The target was a sulfurtransferase from Moraxella: MNHLPSLDDDGHLKNHNDWTPKIAQRLADTIGVTLESEHYQIIGEVRAFFETYHHSPSTRPLIKHLMARLPNLDISNQKLQKLFNTGLVARHVNRIAGLPKPPNCL

The starting antibody Fv, numbered sequentially along each chain, was: VH: QVQLVQSGAEVKKPGASVKVSCKASGYTFTDYAIHWVRQAPGQGLEWMGYIGRNGDYIKYAQNFQDRVTMTRDTSISTAYMELSRLRSDDTAVYYCARRGDEGDELSLAYWGQGTTVTVSS VL: DIVMSQSPSSLSASVGDRVTITCKSSQSLYIKALKMNFLAWYQQKPGKSPKLLIYWADNLESGVPDRFSGSGSGTDFTLTISSLQPEDFATYYCQQVLNSYTFGQGTKLEIK

Predicted structure:
Amino acid sequence: MNHLPSLDDDGHLKNHNDWTPKIAQRLADTIGVTLESEHYQIIGEVRAFFETYHHSPSTRPLIKHLMARLPNLDISNQKLQKLFNTGLVARHVNRIAGLPKPPNCL
Amino acid sequence: QVQLVQSGAEVKKPGASVKVSCKASGYTFTDYAIHWVRQAPGQGLEWMGYIGRNGDYIKYAQNFQDRVTMTRDTSISTAYMELSRLRSDDTAVYYCARRGDEGDELSLAYWGQGTTVTVSS
Amino acid sequence: DIVMSQSPSSLSASVGDRVTITCKSSQSLYIKALKMNFLAWYQQKPGKSPKLLIYWADNLESGVPDRFSGSGSGTDFTLTISSLQPEDFATYYCQQVLNSYTFGQGTKLEIK
Repeated sequence: MNHLPSLDDDGHLKNHNDWTPKIAQRLADTIGVTLESEHYQIIGEVRAFFETYHHSPSTRPLIKHLMARLPNLDISNQKLQKLFNTGLVARHVNRIAGLPKPPNCL
Repeated sequence: QVQLVQSGAEVKKPGASVKVSCKASGYTFTDYAIHWVRQAPGQGLEWMGYIGRNGDYIKYAQNFQDRVTMTRDTSISTAYMELSRLRSDDTAVYYCARRGDEGDELSLAYWGQGTTVTVSS
Repeated sequence: DIVMSQSPSSLSASVGDRVTITCKSSQSLYIKALKMNFLAWYQQKPGKSPKLLIYWADNLESGVPDRFSGSGSGTDFTLTISSLQPEDFATYYCQQVLNSYTFGQGTKLEIK
């Protein structure tokens, strides 16, 4: 992983302050996702959640937060799975957002 | 070194379809989406849609949603845009484009040379 | 869809002039969570493909002369050329990249 800041053993950034849009795309490359506008909007709100509550959101708080903050994106678990090409939404969205692995997440 | 090379000019009659190709080189084709933008003579740029890196996520502009199909063939690093039920106001230059990778990730940093499509009776 | 309106539609200016082109969106392009505006500026010369100038509203694309700058936030954005050069004859487009990726109608800059 050329040009990535330090990652922890689970592949998440050790320091969330190292995050940039370029770093996000590099993390997304590992799961075959090209980030577009909707992805960056979602990532931004997940990072805002972390700044407010001082922990990464698990699946239910994640979806609730995104639905409230991004009503025009029609957020659902199914849409997030399609956008991020993953069945592990909370894990992969938090990783791409440069945040720690959420509690009780694989 | 990133290059997007498009197919040649086309002349079509109303009601026909056109399929424009965009061959990519100088990068790993499956790492990036391809966007399509058109420009009618003397007019501005009009975004048509994009096809995701794996072809599994596609977004069309509302105005084209029922007439446009975007595909890609990874074996030859080529993206395609097909516009059906052509009308005279579909006469335009059609561009493919790819996003940037140096901080400019939501902006179209690389463009094909354009394909002129003329629709006339 | 977000409507993008550019002003003026055309202008003429002399070499060395400071030129401003404005772009107004029907919705805010500022995402507070990212502290970023989802807007780009492009230059297009006759017969050529568009060229990216500015991304995230105020970041200069690599290889673009520093006489170009972008400013503004929310719904109101400005492209500035601080000292116009003969090669800056072109049409300029803003593009919102928040959703549906719409372009402004263009501003044609002619050099006197």

All structures and binding effects described here came from computation, and none from experiment.

The first variant was VH R99L/VL V97N. In the starting design, the initial template, VH Arg99 of CDR-H3 hydrogen-bonded to target Gln25 and lay against Thr34, while the backbone of VL Val97 in CDR-L3 bonded to target Ser37. The pair was predicted to be damaging and was dropped. Both new residues only grazed the target, and the lost contacts probably outweighed bonds gained elsewhere with its Glu36 and Glu38.

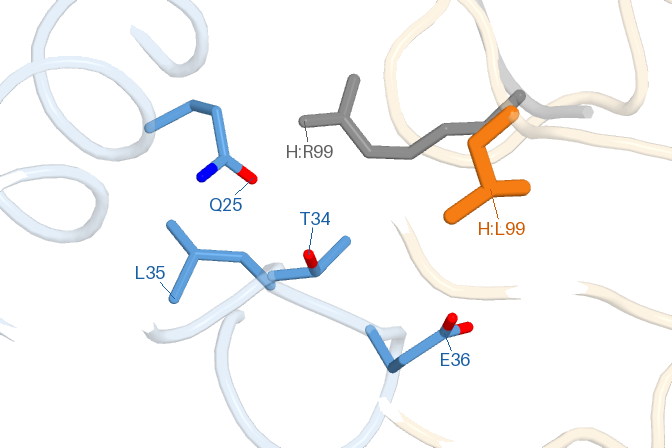
VH R99L is shown with target Gln25, Thr34, Leu35 and Glu36 (old side chain gray, new orange, target blue). These views use one predicted model apiece and draw its polar contacts as dashes; the text counts only contacts that most of the models share.

VH R53K changed a CDR-H2 arginine that formed a salt bridge with target Asp29 and hydrogen bonds with Val33 and Thr34. It was predicted to be tolerated, and the template stayed. Lysine rested against target Val33 and Thr34 without those bonds, suggesting that they contributed little.

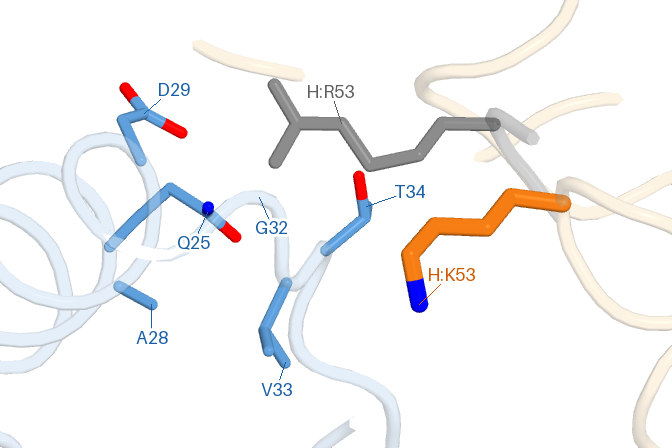
VH R53K is shown with target Asp29, Gly32, Val33 and Thr34.

VL F38Y added a hydroxyl to a CDR-L1 ring nestled against target Ser37, Tyr40 and Gln41. The variant was predicted to bind far more weakly and was discarded. It could not be placed reliably on the target, but the hydroxyl may have lacked room or a bonding partner against this helix.

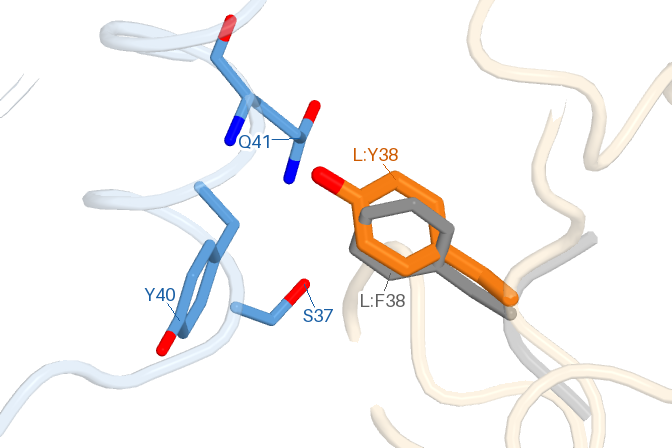
VL F38Y is shown with target Ser37, Tyr40 and Gln41.

VH Y50D/VL W56S replaced two aromatic residues, the CDR-H2 tyrosine touching target Glu36 and the CDR-L2 tryptophan touching target Pro21. Predicted binding fell sharply, and neither replacement was kept. No dependable complex emerged. Aspartate may have repelled the glutamate, or serine may have left the proline uncovered.

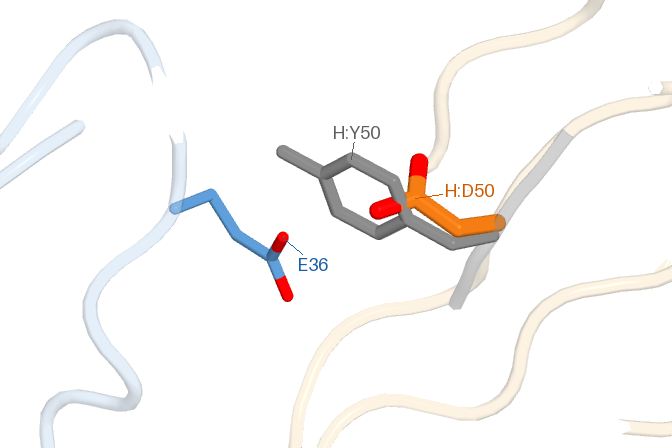
VH Y50D is laid onto the earlier design's pose beside target Glu36.

In VH E105I/VL L98S, the old CDR-H3 glutamate had touched target Tyr40. The CDR-L3 leucine had leaned on target Gln41, with backbone hydrogen bonds to that residue and Ser37. The pair was predicted to be neutral and was not adopted. Isoleucine contacted target Lys22 and Tyr40, while serine kept the backbone bonds but lost the packing. Gains and losses may have cancelled.

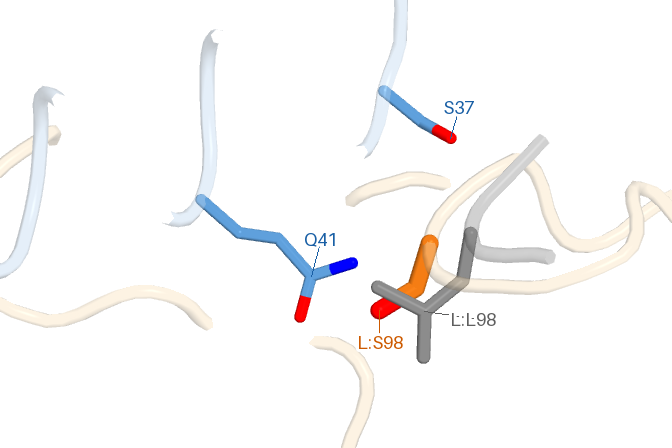
VL L98S is shown with target Ser37 and Gln41.

VH Y57T removed a CDR-H2 tyrosine that hydrogen-bonded to target Glu38 and touched Leu83. Predicted binding hardly changed, so the template stood. Threonine made no lasting contact, which implied that the ring's interactions were dispensable here.

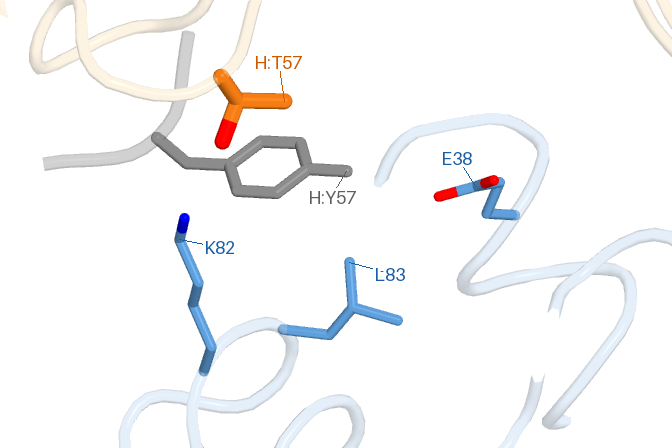
VH Y57T is shown with target Glu38, Lys82 and Leu83.

VH E102D/E105I altered two CDR-H3 glutamates, the first without a stable partner and the second against target Tyr40. The replacements were predicted to be tolerated and were not retained. Aspartate formed a salt bridge with target Lys22, and isoleucine met target Pro21, Gln25 and Tyr40. These added contacts did not explain the lack of benefit.

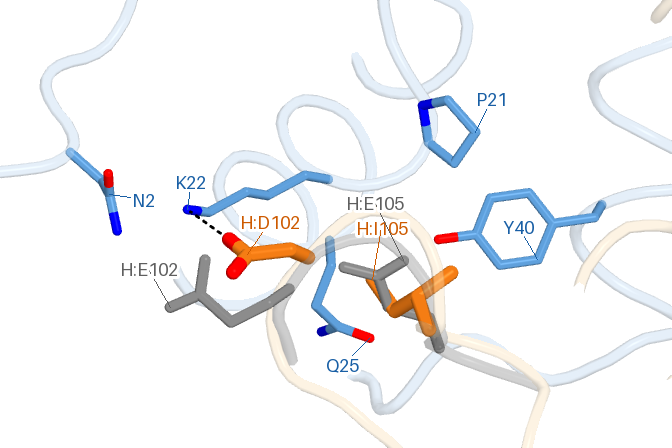
VH E102D/E105I is shown with target Pro21, Lys22, Gln25 and Tyr40.

VL N99L replaced a CDR-L3 asparagine that only brushed target Ser37. The variant was predicted to bind about as well as the template, which remained. Leucine merely skimmed target Leu73, so one marginal contact had apparently replaced another.

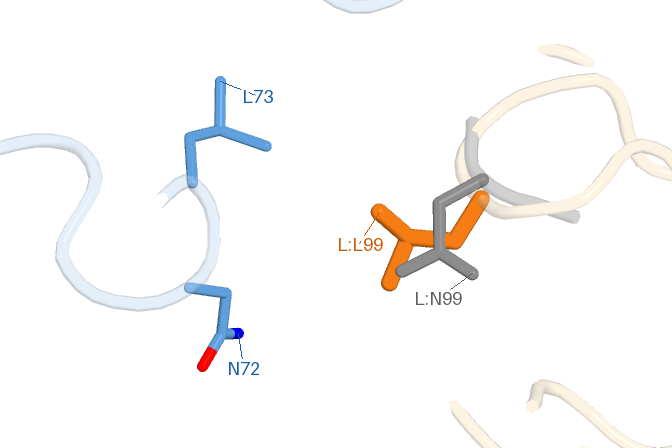
VL N99L is shown with target Asn72 and Leu73.

VH G103K put a long, positive side chain on CDR-H3, where glycine had made no lasting contact. It was predicted to be advantageous, and the variant became the template. Lysine lay along target Gln25 and formed a salt bridge with Asp29, a turn further along the helix. That pairing probably helped, although neighbors also shifted: VH Asp104 settled against target Pro21 and Lys22, and VH Arg99 moved its hydrogen bond from target Gln25 to the Leu35 backbone.

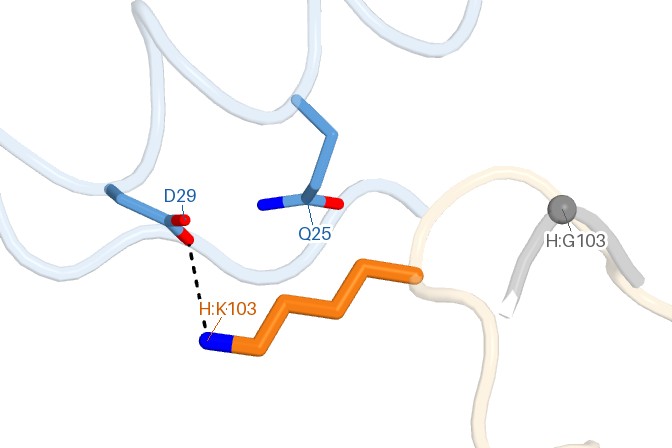
VH G103K is shown with target Gln25 and Asp29, the old binder laid onto the new pose.

VH D104T/VL N99Y changed that aspartate beside target Pro21 and Lys22, along with the asparagine now grazing target Ser37 and Gln41. The variant was predicted to bind more tightly, and both replacements entered the template. Threonine had no persistent contact in this model, whereas tyrosine packed against target Gln41. The broad ring may have supplied a surface that asparagine and leucine could not, but neither replacement was tested alone.

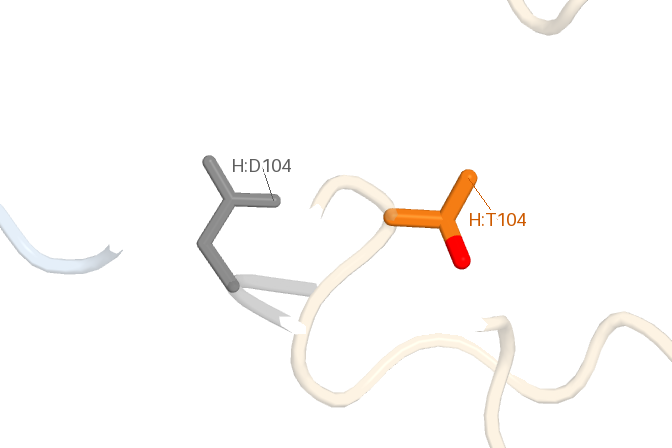
VH D104T is shown with the old binder laid onto the new pose and no target residue near enough to draw.

VH L106N/VL A33D made two nonpolar positions polar. The CDR-H3 leucine had rested on target Glu36, Ser37 and Tyr40. The CDR-L1 alanine had fitted against target Gly44, Arg47 and Ala48, its backbone bonding to the arginine. The pair was predicted to be severely damaging and was rejected. No trustworthy binding geometry resulted, but burying either polar group could have cost more in lost hydration than it returned.

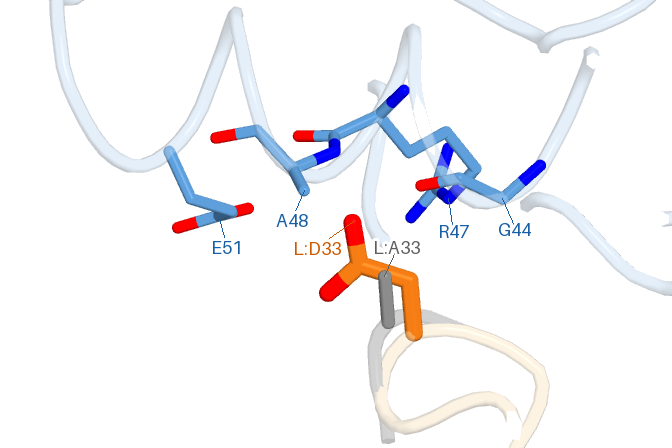
VL A33D is shown with target Gly44, Arg47, Ala48 and Glu51.

VL V97L enlarged a residue that by now scarcely reached target Ser37. The replacement was predicted to be tolerated and was left out. Leucine made the same faint contact, so its extra carbon probably found nothing to cover.

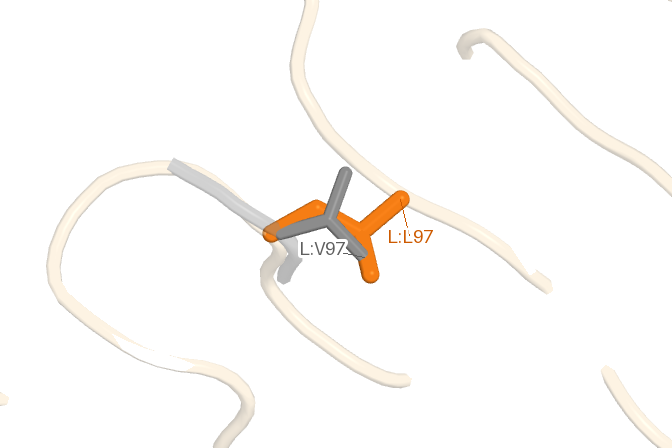
VL V97L is shown with no target residue near enough to draw.

VL L98S was then tried alone, removing the leucine that packed against target Gln41 and bonded to it through the backbone. This variant was predicted to bind more weakly, so leucine stayed. Serine added a hydrogen bond to target Gln41 but lost the packing, and VL Ala33 lost its bond to target Arg47 and its contact with Ala48. Packing seemed worth more than the new bond here. The earlier tolerance of serine may have reflected the different template or the accompanying VH E105I.

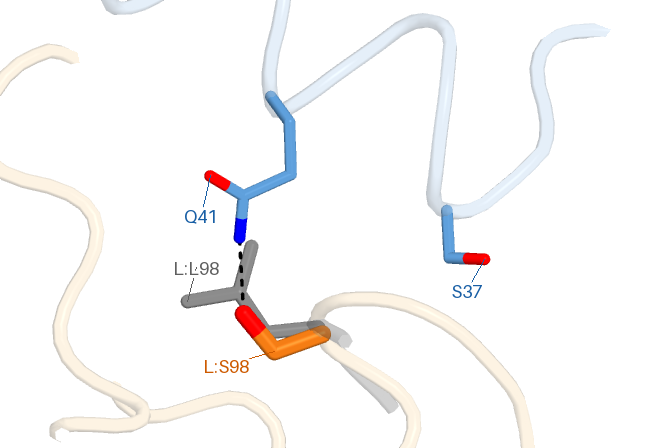
VL L98S is shown beside target Ser37 and Gln41.

VH E105M replaced a glutamate that had no stable target contact in this template. Predicted binding was essentially unchanged, and the template was kept. Methionine reached target Pro21, Gln25 and Tyr40, as isoleucine had, but losses elsewhere, including the contact of VH Leu106 with target Ser37, may have offset this.

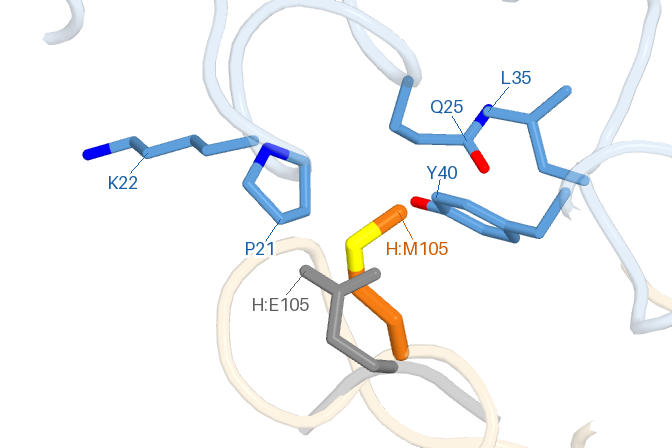
VH E105M is shown with target Pro21, Gln25 and Tyr40.

VL A33N/M36F enlarged two CDR-L1 residues: the alanine against target Gly44, Arg47 and Ala48, and the methionine among target Trp19, Pro21 and Tyr40. Much weaker binding was predicted, and the variant was set aside. Asparagine bonded to the target Gly44 backbone but lost Ala48 and the bond to Arg47, while phenylalanine retained only Pro21. This snug surface probably suited a small residue and a flexible one better, though either replacement could have caused the loss.

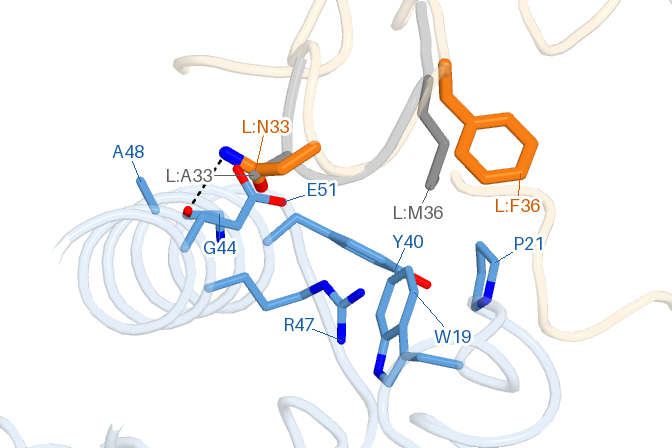
VL A33N/M36F is shown with target Trp19, Pro21, Tyr40, Gly44, Arg47 and Ala48.

VH D31N/Y50R changed a CDR-H1 aspartate whose backbone bonded to target Thr34, and the tyrosine that touched target Glu36 and now hydrogen-bonded to Glu38. The pair was predicted to be advantageous and was carried forward. Asparagine only brushed target Thr34, while arginine formed a salt bridge with target Glu38. Positive charge plausibly suited this acidic patch, consistent with the loss when aspartate was tried there, although neither variant isolated VH position 50.

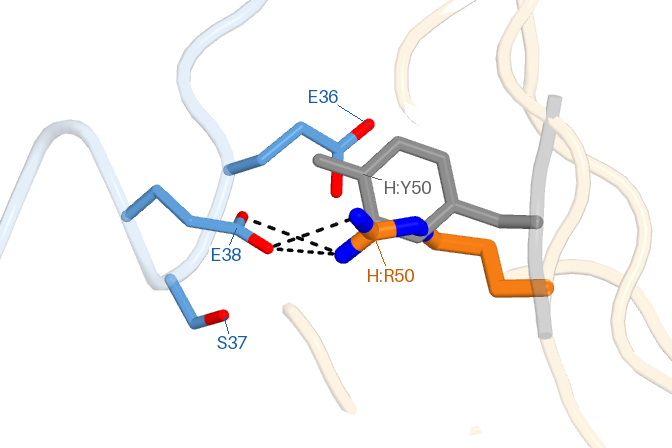
VH Y50R is shown with target Glu36, Ser37 and Glu38.

The best design overall combined VH D31N/Y50R/G103K/D104T with VL N99Y and was predicted to bind far more tightly than the start: VH: QVQLVQSGAEVKKPGASVKVSCKASGYTFTNYAIHWVRQAPGQGLEWMGRIGRNGDYIKYAQNFQDRVTMTRDTSISTAYMELSRLRSDDTAVYYCARRGDEKTELSLAYWGQGTTVTVSS VL: DIVMSQSPSSLSASVGDRVTITCKSSQSLYIKALKMNFLAWYQQKPGKSPKLLIYWADNLESGVPDRFSGSGSGTDFTLTISSLQPEDFATYYCQQVLYSYTFGQGTKLEIK

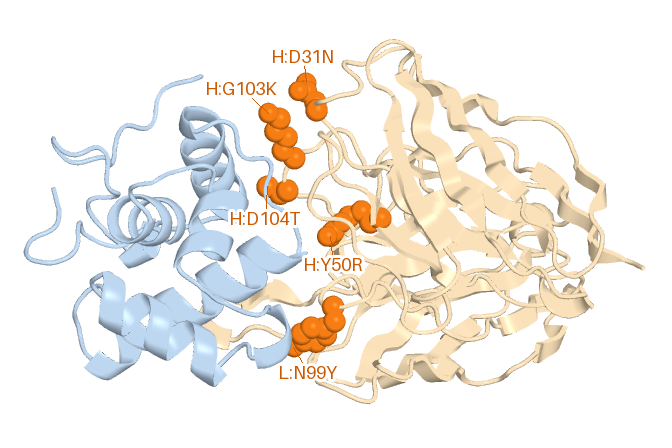
The final complex is shown with the target pale blue, the binder pale orange and side chains differing from the start as orange spheres.

Against this target, the predictions favored long, positive side chains facing its acidic residues. VH Lys103 paired with target Asp29, VH Arg50 with target Glu38, and VH Arg99 with target Glu36. Only the lysine's benefit was shown by a single replacement.

They also favored close, largely nonpolar packing along the target helix from Ser37 to Ala48 and on nearby Trp19 and Pro21. This meant a small VL Ala33, a flexible VL Met36, aliphatic VL Leu34 and VH Leu106, and VL Phe38 without a hydroxyl. VL Leu98 and Tyr99 covered target Gln41, while the VL Leu98 backbone and VL Tyr101 hydrogen-bonded to target Ser37. In the final model, VH Thr104 also rested on target Pro21 and Lys22.

The replacements tried at VH positions 53, 57, 102 and 105 made little predicted difference, even when they added contacts. The predictions disfavored tyrosine at VL 38 and, on its own, serine at VL 98. With less certainty, because the replacements came in pairs, they argued against an acid at VH 50, polar residues at VH 106 or VL 33 and 97, a rigid ring at VL 36, and the loss of VH Arg99 or VL Trp56.